# Fitting a minibinder to ferredoxin-type protein NapF

The site on ferredoxin-type protein NapF from Rhodobacterales poses a problem of mixed chemistry. Small alanine, cysteine and proline residues lie among charged side chains, on short helices and the loops beside them. A binder has to cover this surface while compensating any polar group it takes away from water.

Target sequence: MELTDDTRLQPSASANRRARNGAFRPPWSTEMRIRHACTSCADCIRSCPEAILVAGPAGTPVVDFSLGACTFCEACAAACDEDVFDLSEPPWQLKAVLQNTCLLHQGVTCRSCTDVCEISALRFDLHSGPVGQVKVDATRCNGCGACLSMCPVSAITLQTILPKEKAMA

Starting binder, a helical design of 74 residues: SPSPYERERARELERSLERMRRYVLRLAERKGMSKEEILEEMREFLARKRRRKGLSEREYREMLEEIKRVVEEL

Structure prediction before any mutation:
Amino acid sequence: MELTDDTRLQPSASANRRARNGAFRPPWSTEMRIRHACTSCADCIRSCPEAILVAGPAGTPVVDFSLGACTFCEACAAACDEDVFDLSEPPWQLKAVLQNTCLLHQGVTCRSCTDVCEISALRFDLHSGPVGQVKVDATRCNGCGACLSMCPVSAITLQTILPKEKAMA
Amino acid sequence: SPSPYERERARELERSLERMRRYVLRLAERKGMSKEEILEEMREFLARKRRRKGLSEREYREMLEEIKRVVEEL
């Protein structure tokens, strides 16, 4: 039958709600570039081998890390004919941030996020806390999001973290 | 002489081609794909681009030949 939900996009409605409420733009893109150049053609979405790109506001692309991680393969940029992606810049400034809801904080052993982190930005420190703690090295983290879906209690978020320096002039 | 839209079209296609050349290198380096697998992936990319962006037959053929050259030199 005819659906009244005309904003329904693939993938699921829950993915669309997450994208609208805290959308991350594809790697090497910015909100500014998308606003000025994106035609909402969805070629980047269809081309992502990890299938983590979904249609967001006005059909513009966003990342849904609940679907997987970014491998930085550049397929999205390769599919785009517009000036949306700038491969001369870092993909983004996203870093993993561990919340206090982590099972280790509650005395429950867990190593899911450290086991999946191939660059060892998340490391297990056995000597912290009663059952160990996860240490996050933000300088090593590339923001791929692999750890997010592996966390059983969703204790890891990605946040834009810029280097802090004291002002000298 | 080329119109403003023709110049913009050419820049768009060149950006796309450069990005596809880089993607070929990434597939070879990161995914361990064979040359045959990479070429098939890139044929699918170009086929989608032709359908959606309206590549002329000449534009399609030139892009495909450049991609084949890049794959051959892996």

All structures and outcomes here come from computational prediction, and real binding may differ. Each step mutates the baseline, meaning the best binder so far, and is compared with it.

## 1. F45M

Taken on its own, F45M is predicted to be binding-neutral. On the binder's second helix, Phe45 rests against target Ser47, Ala78 and Ala79, whereas methionine reaches only Ala78. Elsewhere, binder Tyr23 gains contact with target Glu74, and binder Lys53 loses its salt bridge to target Asp43. The ring seems dispensable, but the baseline stays unchanged.

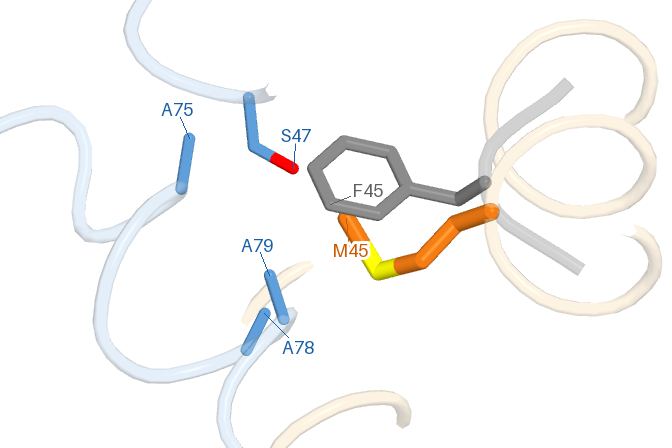
F45M beside target Ser47, Ala78 and Ala79, with the old side chain in gray, the new one in orange and target residues in blue. Here and below, any dashes link polar atoms that lie close in one sampled model; the description keeps to bonds found in a majority of the models.

## 2. R15I and F45R

The R15I/F45R variant is predicted to engage the target less strongly than the baseline. Binder Arg15, on the first helix, only grazes target Asp81, Glu82 and Asp83, while binder Phe45 covers a largely nonpolar patch. The variant cannot be placed reliably and is dropped. Putting a charge against alanines is a plausible cost, although neither mutation is tested separately.

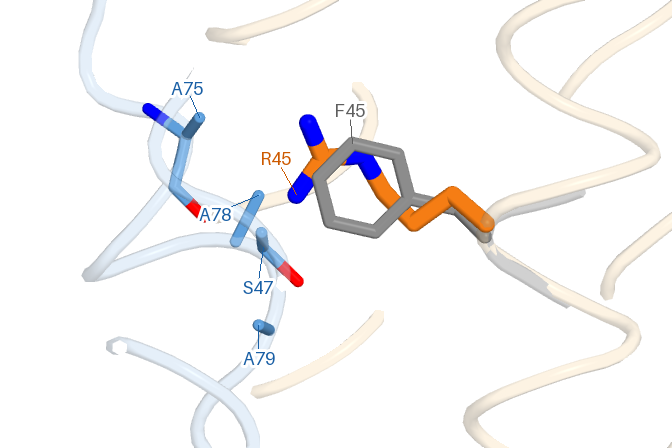
F45R near target Ser47, Ala78 and Ala79, with the variant superposed on the earlier design's pose.

## 3. R26I and E29R

Carrying R26I and E29R, the binder is expected to bind far more strongly than the baseline. On the first helix, Arg26 lies against target Cys73 and Glu74 and forms a salt bridge with the latter. Isoleucine trades this for packing against Glu74 and Ala75. Binder position 29 has no lasting contact before or after.

The pose also shifts. Binder Tyr23 reaches target Ser47, and binder Arg30 meets target Pro49 and hydrogen-bonds to the Ser47 backbone. Binder Arg19 lets go of target Ala77, Glu82 and Phe85. A compact hydrophobic residue may seat the helix better, but the credit belongs to the pair, and both enter the baseline.

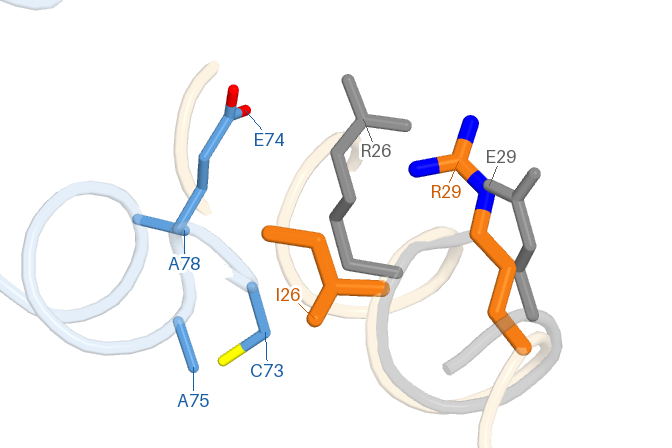
R26I and E29R with target Cys73, Glu74, Ala75 and Ala78, the earlier binder superposed on the variant's pose.

## 4. Y23L

By itself, Y23L appears neutral for predicted binding. Tyr23, on the binder's first helix, touches target Ser47 and Ala78, while leucine settles among Ala75, Ala78 and Ala79. Binder Arg19 also gains a salt bridge to target Asp81. The alanines seem to accept either side chain in this setting, and the baseline keeps tyrosine.

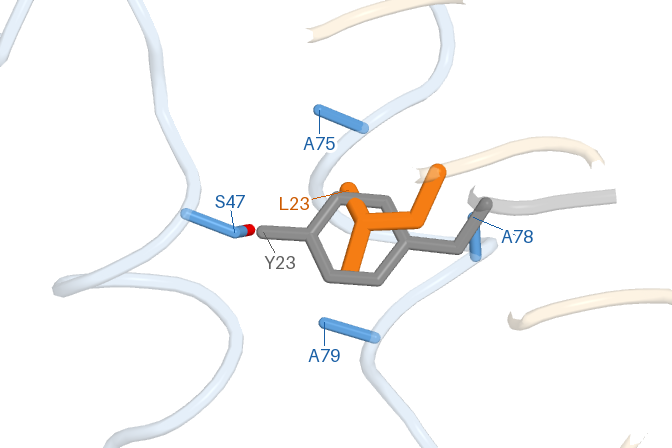
Y23L beside target Ser47, Ala75, Ala78 and Ala79.

## 5. I26R, R48A and K53R

The I26R/R48A/K53R variant is modelled as engaging the target far less strongly than the baseline. It replaces the isoleucine lying on target Glu74 and Ala75. On the binder's second helix, it also removes Arg48, which pairs with target Asp43, and alters Lys53, which pairs with target Glu82. No dependable pose emerges to show which change matters, and none is kept.

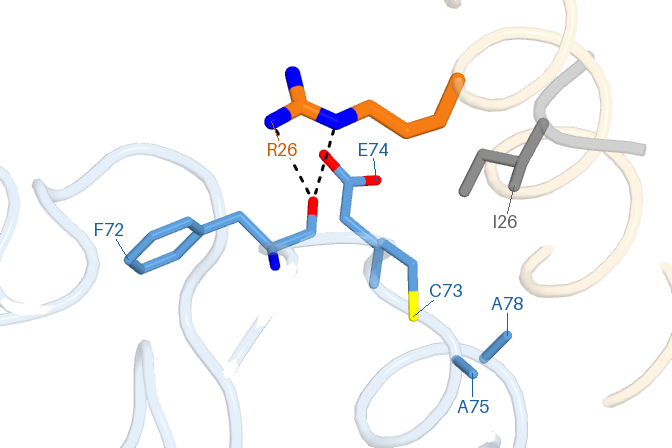
I26R near target Phe72, Cys73, Glu74 and Ala75.

## 6. F45R, K49I and K53H

With F45R, K49I and K53H, the design is expected to be a much weaker binder than the baseline. Binder Phe45 contacts target Asp43 and Ala79, while binder Lys49 and Lys53 form salt bridges to target Asp81 and Glu82, respectively. The variant's placement is uncertain, and it is set aside. Losing positive charges opposite acids may hurt, as may arginine at position 45.

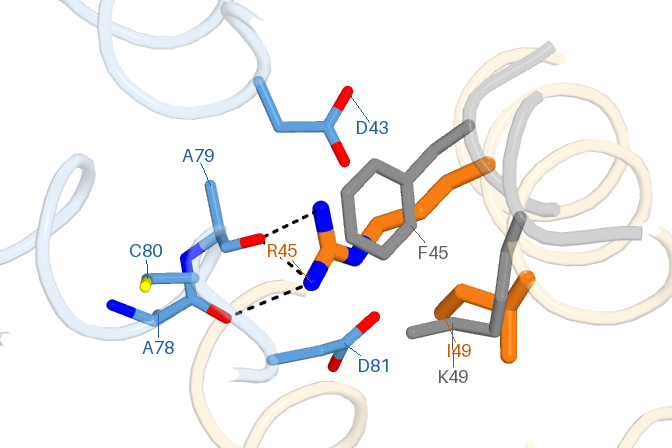
F45R and K49I near target Asp43, Ala79 and Asp81.

## 7. Y23Q, K49E and R52M

Taken together, Y23Q, K49E and R52M are predicted to disfavor binding strongly. In the baseline, binder Tyr23 covers target Ser47 and Ala78, binder Lys49 pairs with target Asp81, and binder Arg52 bridges target Asp43 and Asp81. The variant finds no convincing pose and is discarded. Reversing one positive charge and removing another probably suits these aspartates poorly, and glutamine offers less nonpolar surface than tyrosine.

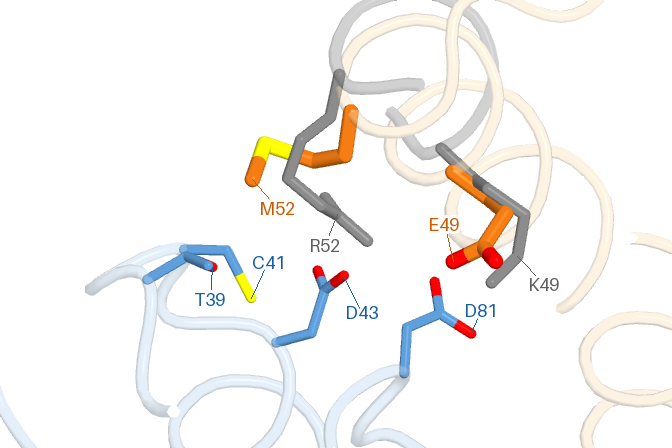
R52M and K49E near target Cys41, Asp43 and Asp81, with the variant superposed on the earlier design's pose.

## 8. R52K

The R52K variant is computed to engage the target far less strongly than the baseline. Arg52, on the binder's second helix, lies against target Cys41 while pairing with Asp43 and Asp81. Lysine keeps the salt bridges but loses Cys41, and binder Arg19 gains a bridge to target Asp81. Charge alone thus seems insufficient: arginine's longer reach and flat guanidinium group may provide a fit that lysine cannot. Arg52 stays.

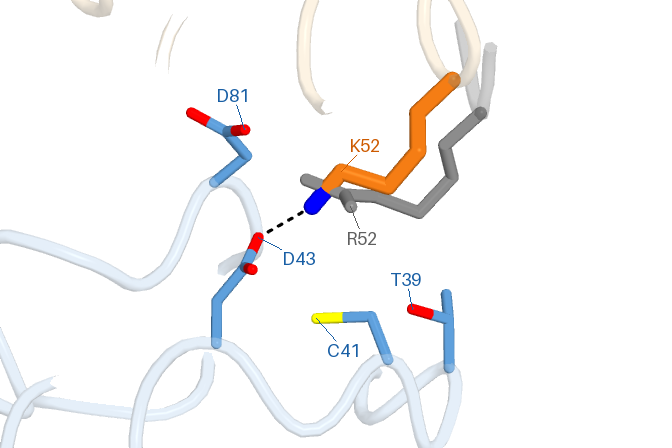
R52K beside target Thr39, Cys41, Asp43 and Asp81.

## 9. S16I and E72K

Carrying S16I and E72K, the binder is predicted to be far weaker than the baseline. Ser16, on its first helix, hydrogen-bonds to target Asp81, which isoleucine merely brushes. Position 72, on its third helix, makes no persistent contact either way. Losing the hydroxyl is the likelier cause, though it is not isolated. New contacts elsewhere, including a salt bridge from binder Lys49 to target Asp43, do not compensate, and the baseline stands.

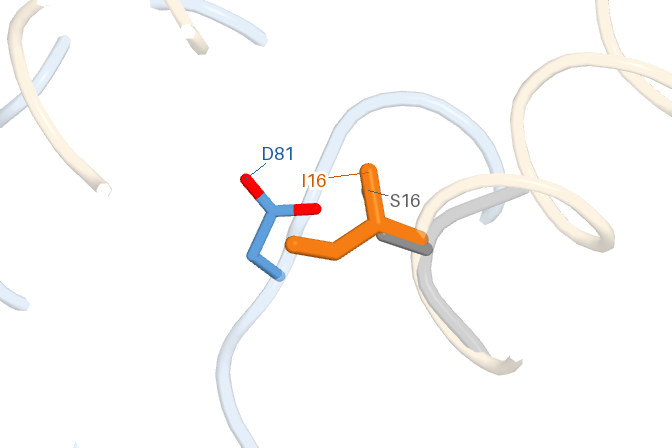
S16I beside target Asp81, with the earlier binder superposed on the variant's pose.

## 10. R19L, R48L and R52Q

As a set, R19L, R48L and R52Q sharply reduce predicted binding. Binder Arg19 hydrogen-bonds to the backbone of target Cys80 and Asp81, while binder Arg48 and Arg52 both pair with target Asp43. The replacements are all uncharged, and leucine's side chain cannot form hydrogen bonds. That may explain why the variant has no well-defined pose. It is not carried forward.

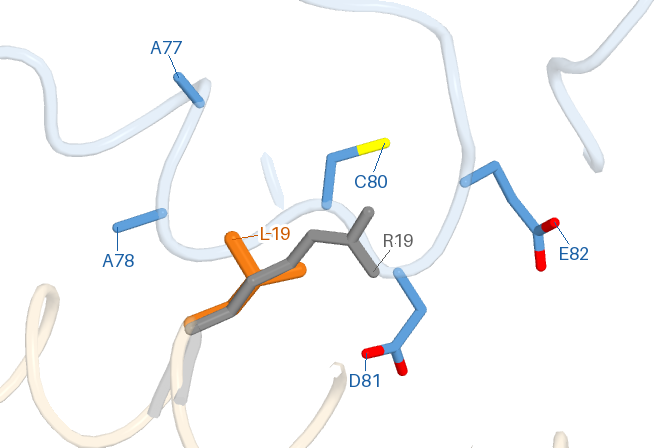
R19L near target Ala78, Cys80 and Asp81, with the variant superposed on the earlier design's pose.

## 11. R30E, K49H and R52Y

The R30E/K49H/R52Y variant is expected to engage the target much less strongly than the baseline. Glutamate cannot donate the hydrogen bond that Arg30, in a binder loop, gives to the backbone of target Ser47. Histidine and tyrosine are also poor ionic substitutes for binder Lys49 and Arg52 opposite target Asp81. Without a trustworthy pose these explanations remain inferences, and the baseline is retained.

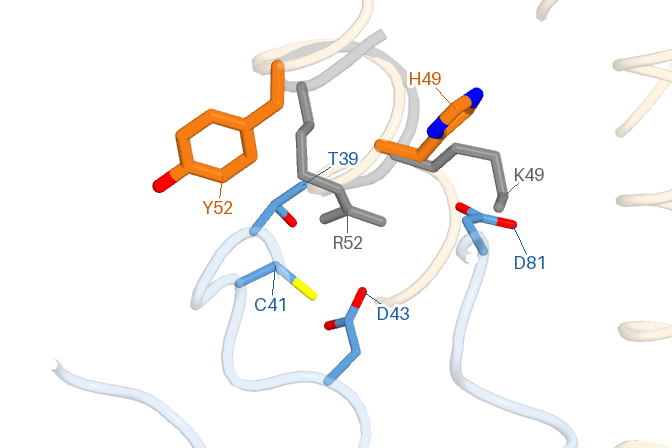
R52Y and K49H near target Cys41, Asp43 and Asp81, with the variant superposed on the earlier design's pose.

## 12. F45M

Carrying F45M, the binder is predicted to be stronger than the baseline. Its Phe45 touches target Asp43 and Ala79, and methionine keeps only Ala79. However, binder Tyr23 now reaches target Ala75, and binder Lys49 rests against target Asp81. A flexible side chain may let these neighbors settle closer. The same mutation is neutral in step 1, before the pose shifts, so its value seems to depend on context. Met45 joins the baseline.

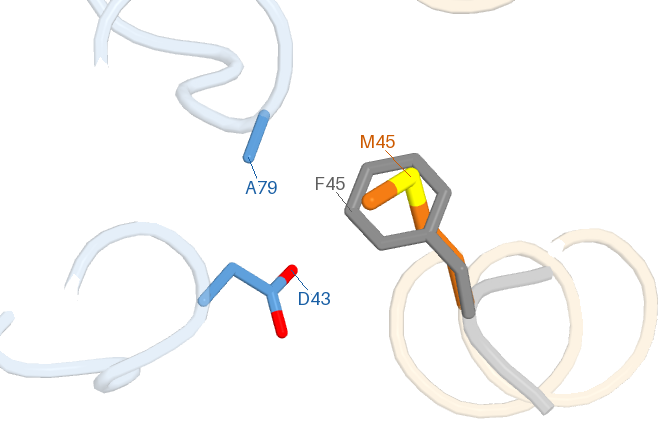
F45M beside target Asp43 and Ala79.

## 13. Y23L, E37D and G54N

Taken together, Y23L, E37D and G54N are predicted to favor binding. Binder Leu23 keeps tyrosine's contacts with target Ser47, Ala75 and Ala78 and adds Ala79. Binder positions 37, on the second helix, and 54, in a loop, have no stable target contact before or after.

Elsewhere, binder Ile26 gains target Cys73, while binder Arg22 eases off target Ala78. Binder Arg30 moves its hydrogen bond from the backbone of target Ser47 to that of Pro49, and binder Lys53 switches its salt bridge from target Glu82 to Asp81. Leucine's fit is a plausible contributor, but Y23L alone is neutral in step 4, so Met45 or the accompanying mutations may matter too. All three mutations are adopted.

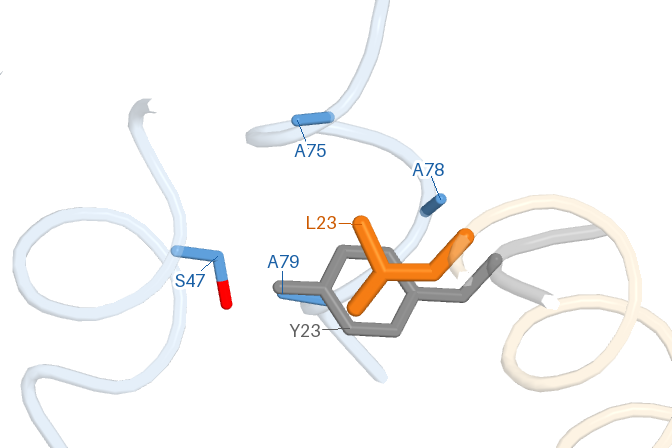
Y23L beside target Ser47, Ala75, Ala78 and Ala79.

## 14. S16I and M45R

The S16I/M45R variant is modelled as engaging the target far less strongly than the baseline. Binder Ile16 presses against target Asp81 without serine's hydrogen bond. Binder Arg45 hydrogen-bonds to target Ser47 but gives up methionine's packing against target Asp43 and Ala79. Binder Arg19 also loses its salt bridge to target Asp81. Both mutations plausibly mismatch their surroundings, and neither is kept.

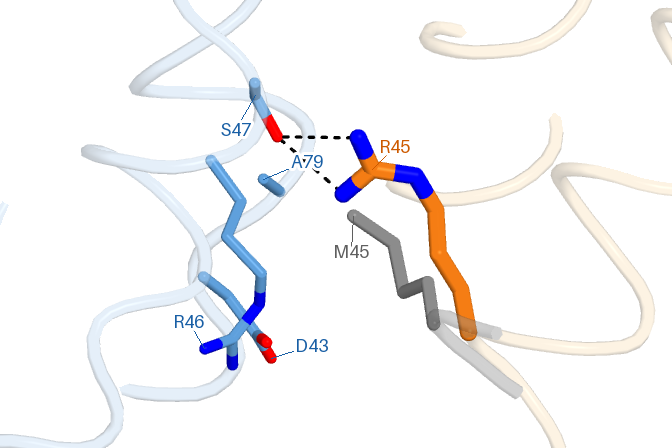
M45R near target Asp43, Arg46, Ser47 and Ala79.

## 15. R30Y

With R30Y, the design is expected to be a weaker binder than the baseline. Binder Arg30 lies on target Pro49, hydrogen-bonds to its backbone and pairs with target Glu50. Tyrosine touches target Pro49 and Cys73 and hydrogen-bonds to Thr71, while binder Lys53 loses its bridge to target Asp81. The ring's new contacts apparently do not repay the lost polar ones, so arginine remains.

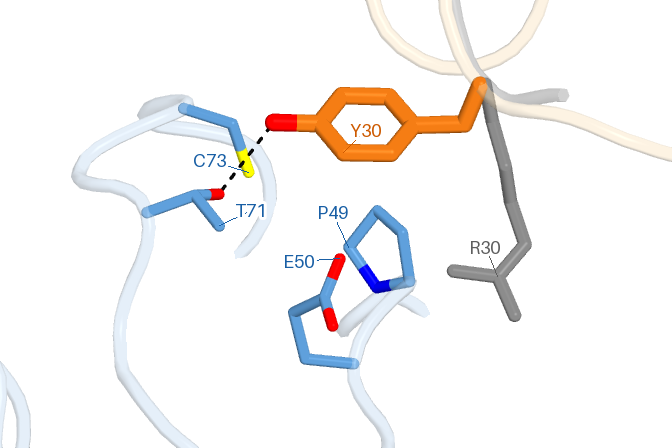
R30Y among target Pro49, Glu50, Thr71 and Cys73.

## 16. R30H, E41Q and R52V

In combination, R30H, E41Q and R52V are computed to disfavor binding. Binder His30 preserves the contacts with target Pro49 but not the salt bridge to Glu50. Binder Val52 no longer reaches target Cys41 or Asp43. On the binder's second helix, Glu41 only skims the target, whereas glutamine hydrogen-bonds to the backbone of target Arg46. The losses seem to outweigh that gain, and the baseline holds.

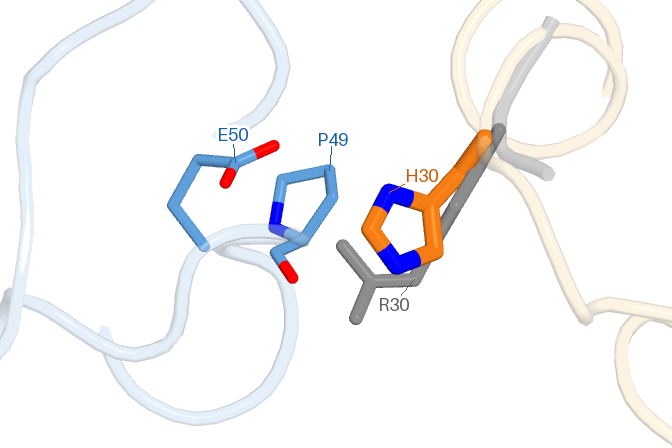
R30H beside target Pro49 and Glu50.

## 17. R22M and I26F

The R22M/I26F variant is predicted to engage the target far less strongly than the baseline. On the binder's first helix, Arg22 has only a glancing contact with target Ala78, while Ile26 fits against target Cys73, Glu74 and Ala75. Phenylalanine may be too bulky there, but the variant cannot be positioned with confidence, and R22M may contribute. Both are dropped.

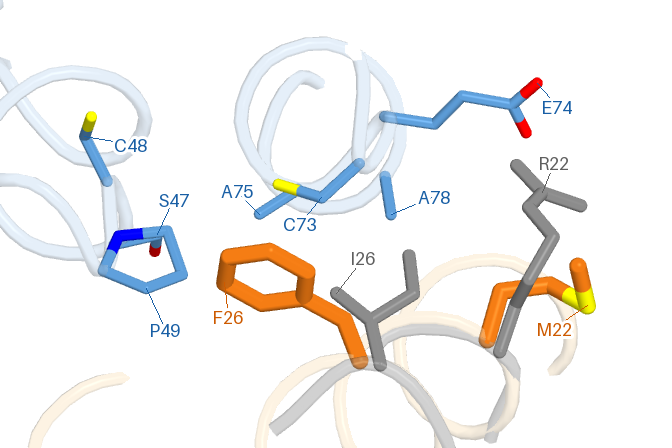
I26F and R22M near target Cys73, Glu74, Ala75 and Ala78, with the variant superposed on the earlier design's pose.

## 18. L23Y and E41Q

Carrying L23Y and E41Q, the binder is expected to be weaker than the baseline. Its Tyr23 keeps target Ser47, Ala75 and Ala78 but misses Ala79, and its Gln41 makes no lasting contact this time. Binder Ile26 loses target Cys73, and the polar contacts of binder Arg19, Arg30 and Arg52 rearrange. This is consistent with leucine fitting better here, without isolating it. Neither mutation is retained.

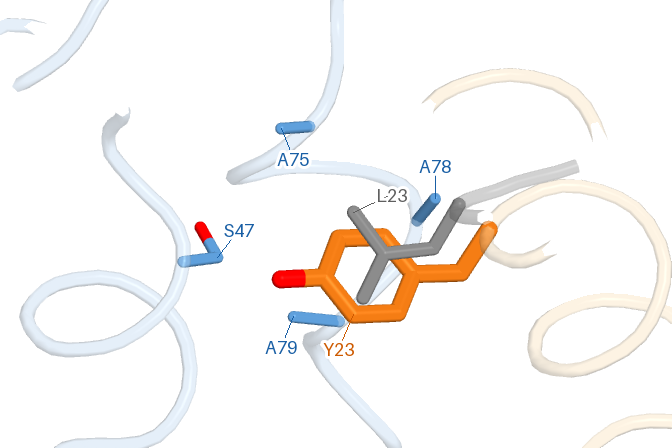
L23Y beside target Ser47, Ala75, Ala78 and Ala79.

## The resulting design

The best design is the one from step 13, carrying Y23L, R26I, E29R, E37D, F45M and G54N. Its interface is modelled with confidence, and its predicted binding is far better than that of the starting design.

Final sequence: SPSPYERERARELERSLERMRRLVLILARRKGMSKEDILEEMREMLARKRRRKNLSEREYREMLEEIKRVVEEL

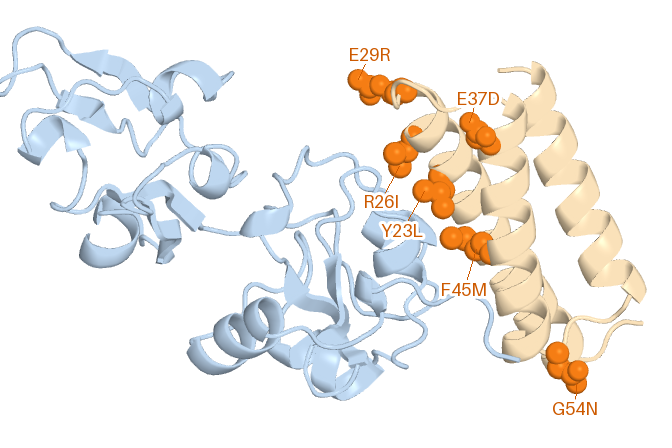
The whole final complex, with the target in pale blue, the binder in pale orange and side chains that differ from the start as orange spheres.

## What NapF wants from a binder

The predictions favor medium-sized nonpolar side chains over the target's alanine-rich helix. Binder Leu23 covers target Ala75, Ala78 and Ala79, binder Ile26 lies along target Cys73 to Ala75, and binder Met45 meets target Asp43 and Ala79. The preferences at positions 23 and 45 appear only in later baselines, so a neutral mutation can be worth retesting once its surroundings change.

Around this patch, the predictions favor positive charges and hydrogen-bond donors. Binder Arg48, Lys49 and Arg52 face target Asp43, while binder Ser16, Arg19, Lys49 and Lys53 surround target Asp81. Binder Arg30 holds target Pro49 and Glu50. Single mutations support arginine at positions 30 and 52, and at 52 even lysine falls far short.

The predictions disfavor designs with arginine at binder position 45, arginine or phenylalanine at 26, isoleucine at 16, or fewer positive charges facing the target's aspartates. These warnings come from combined mutations, so each one individually is less certain.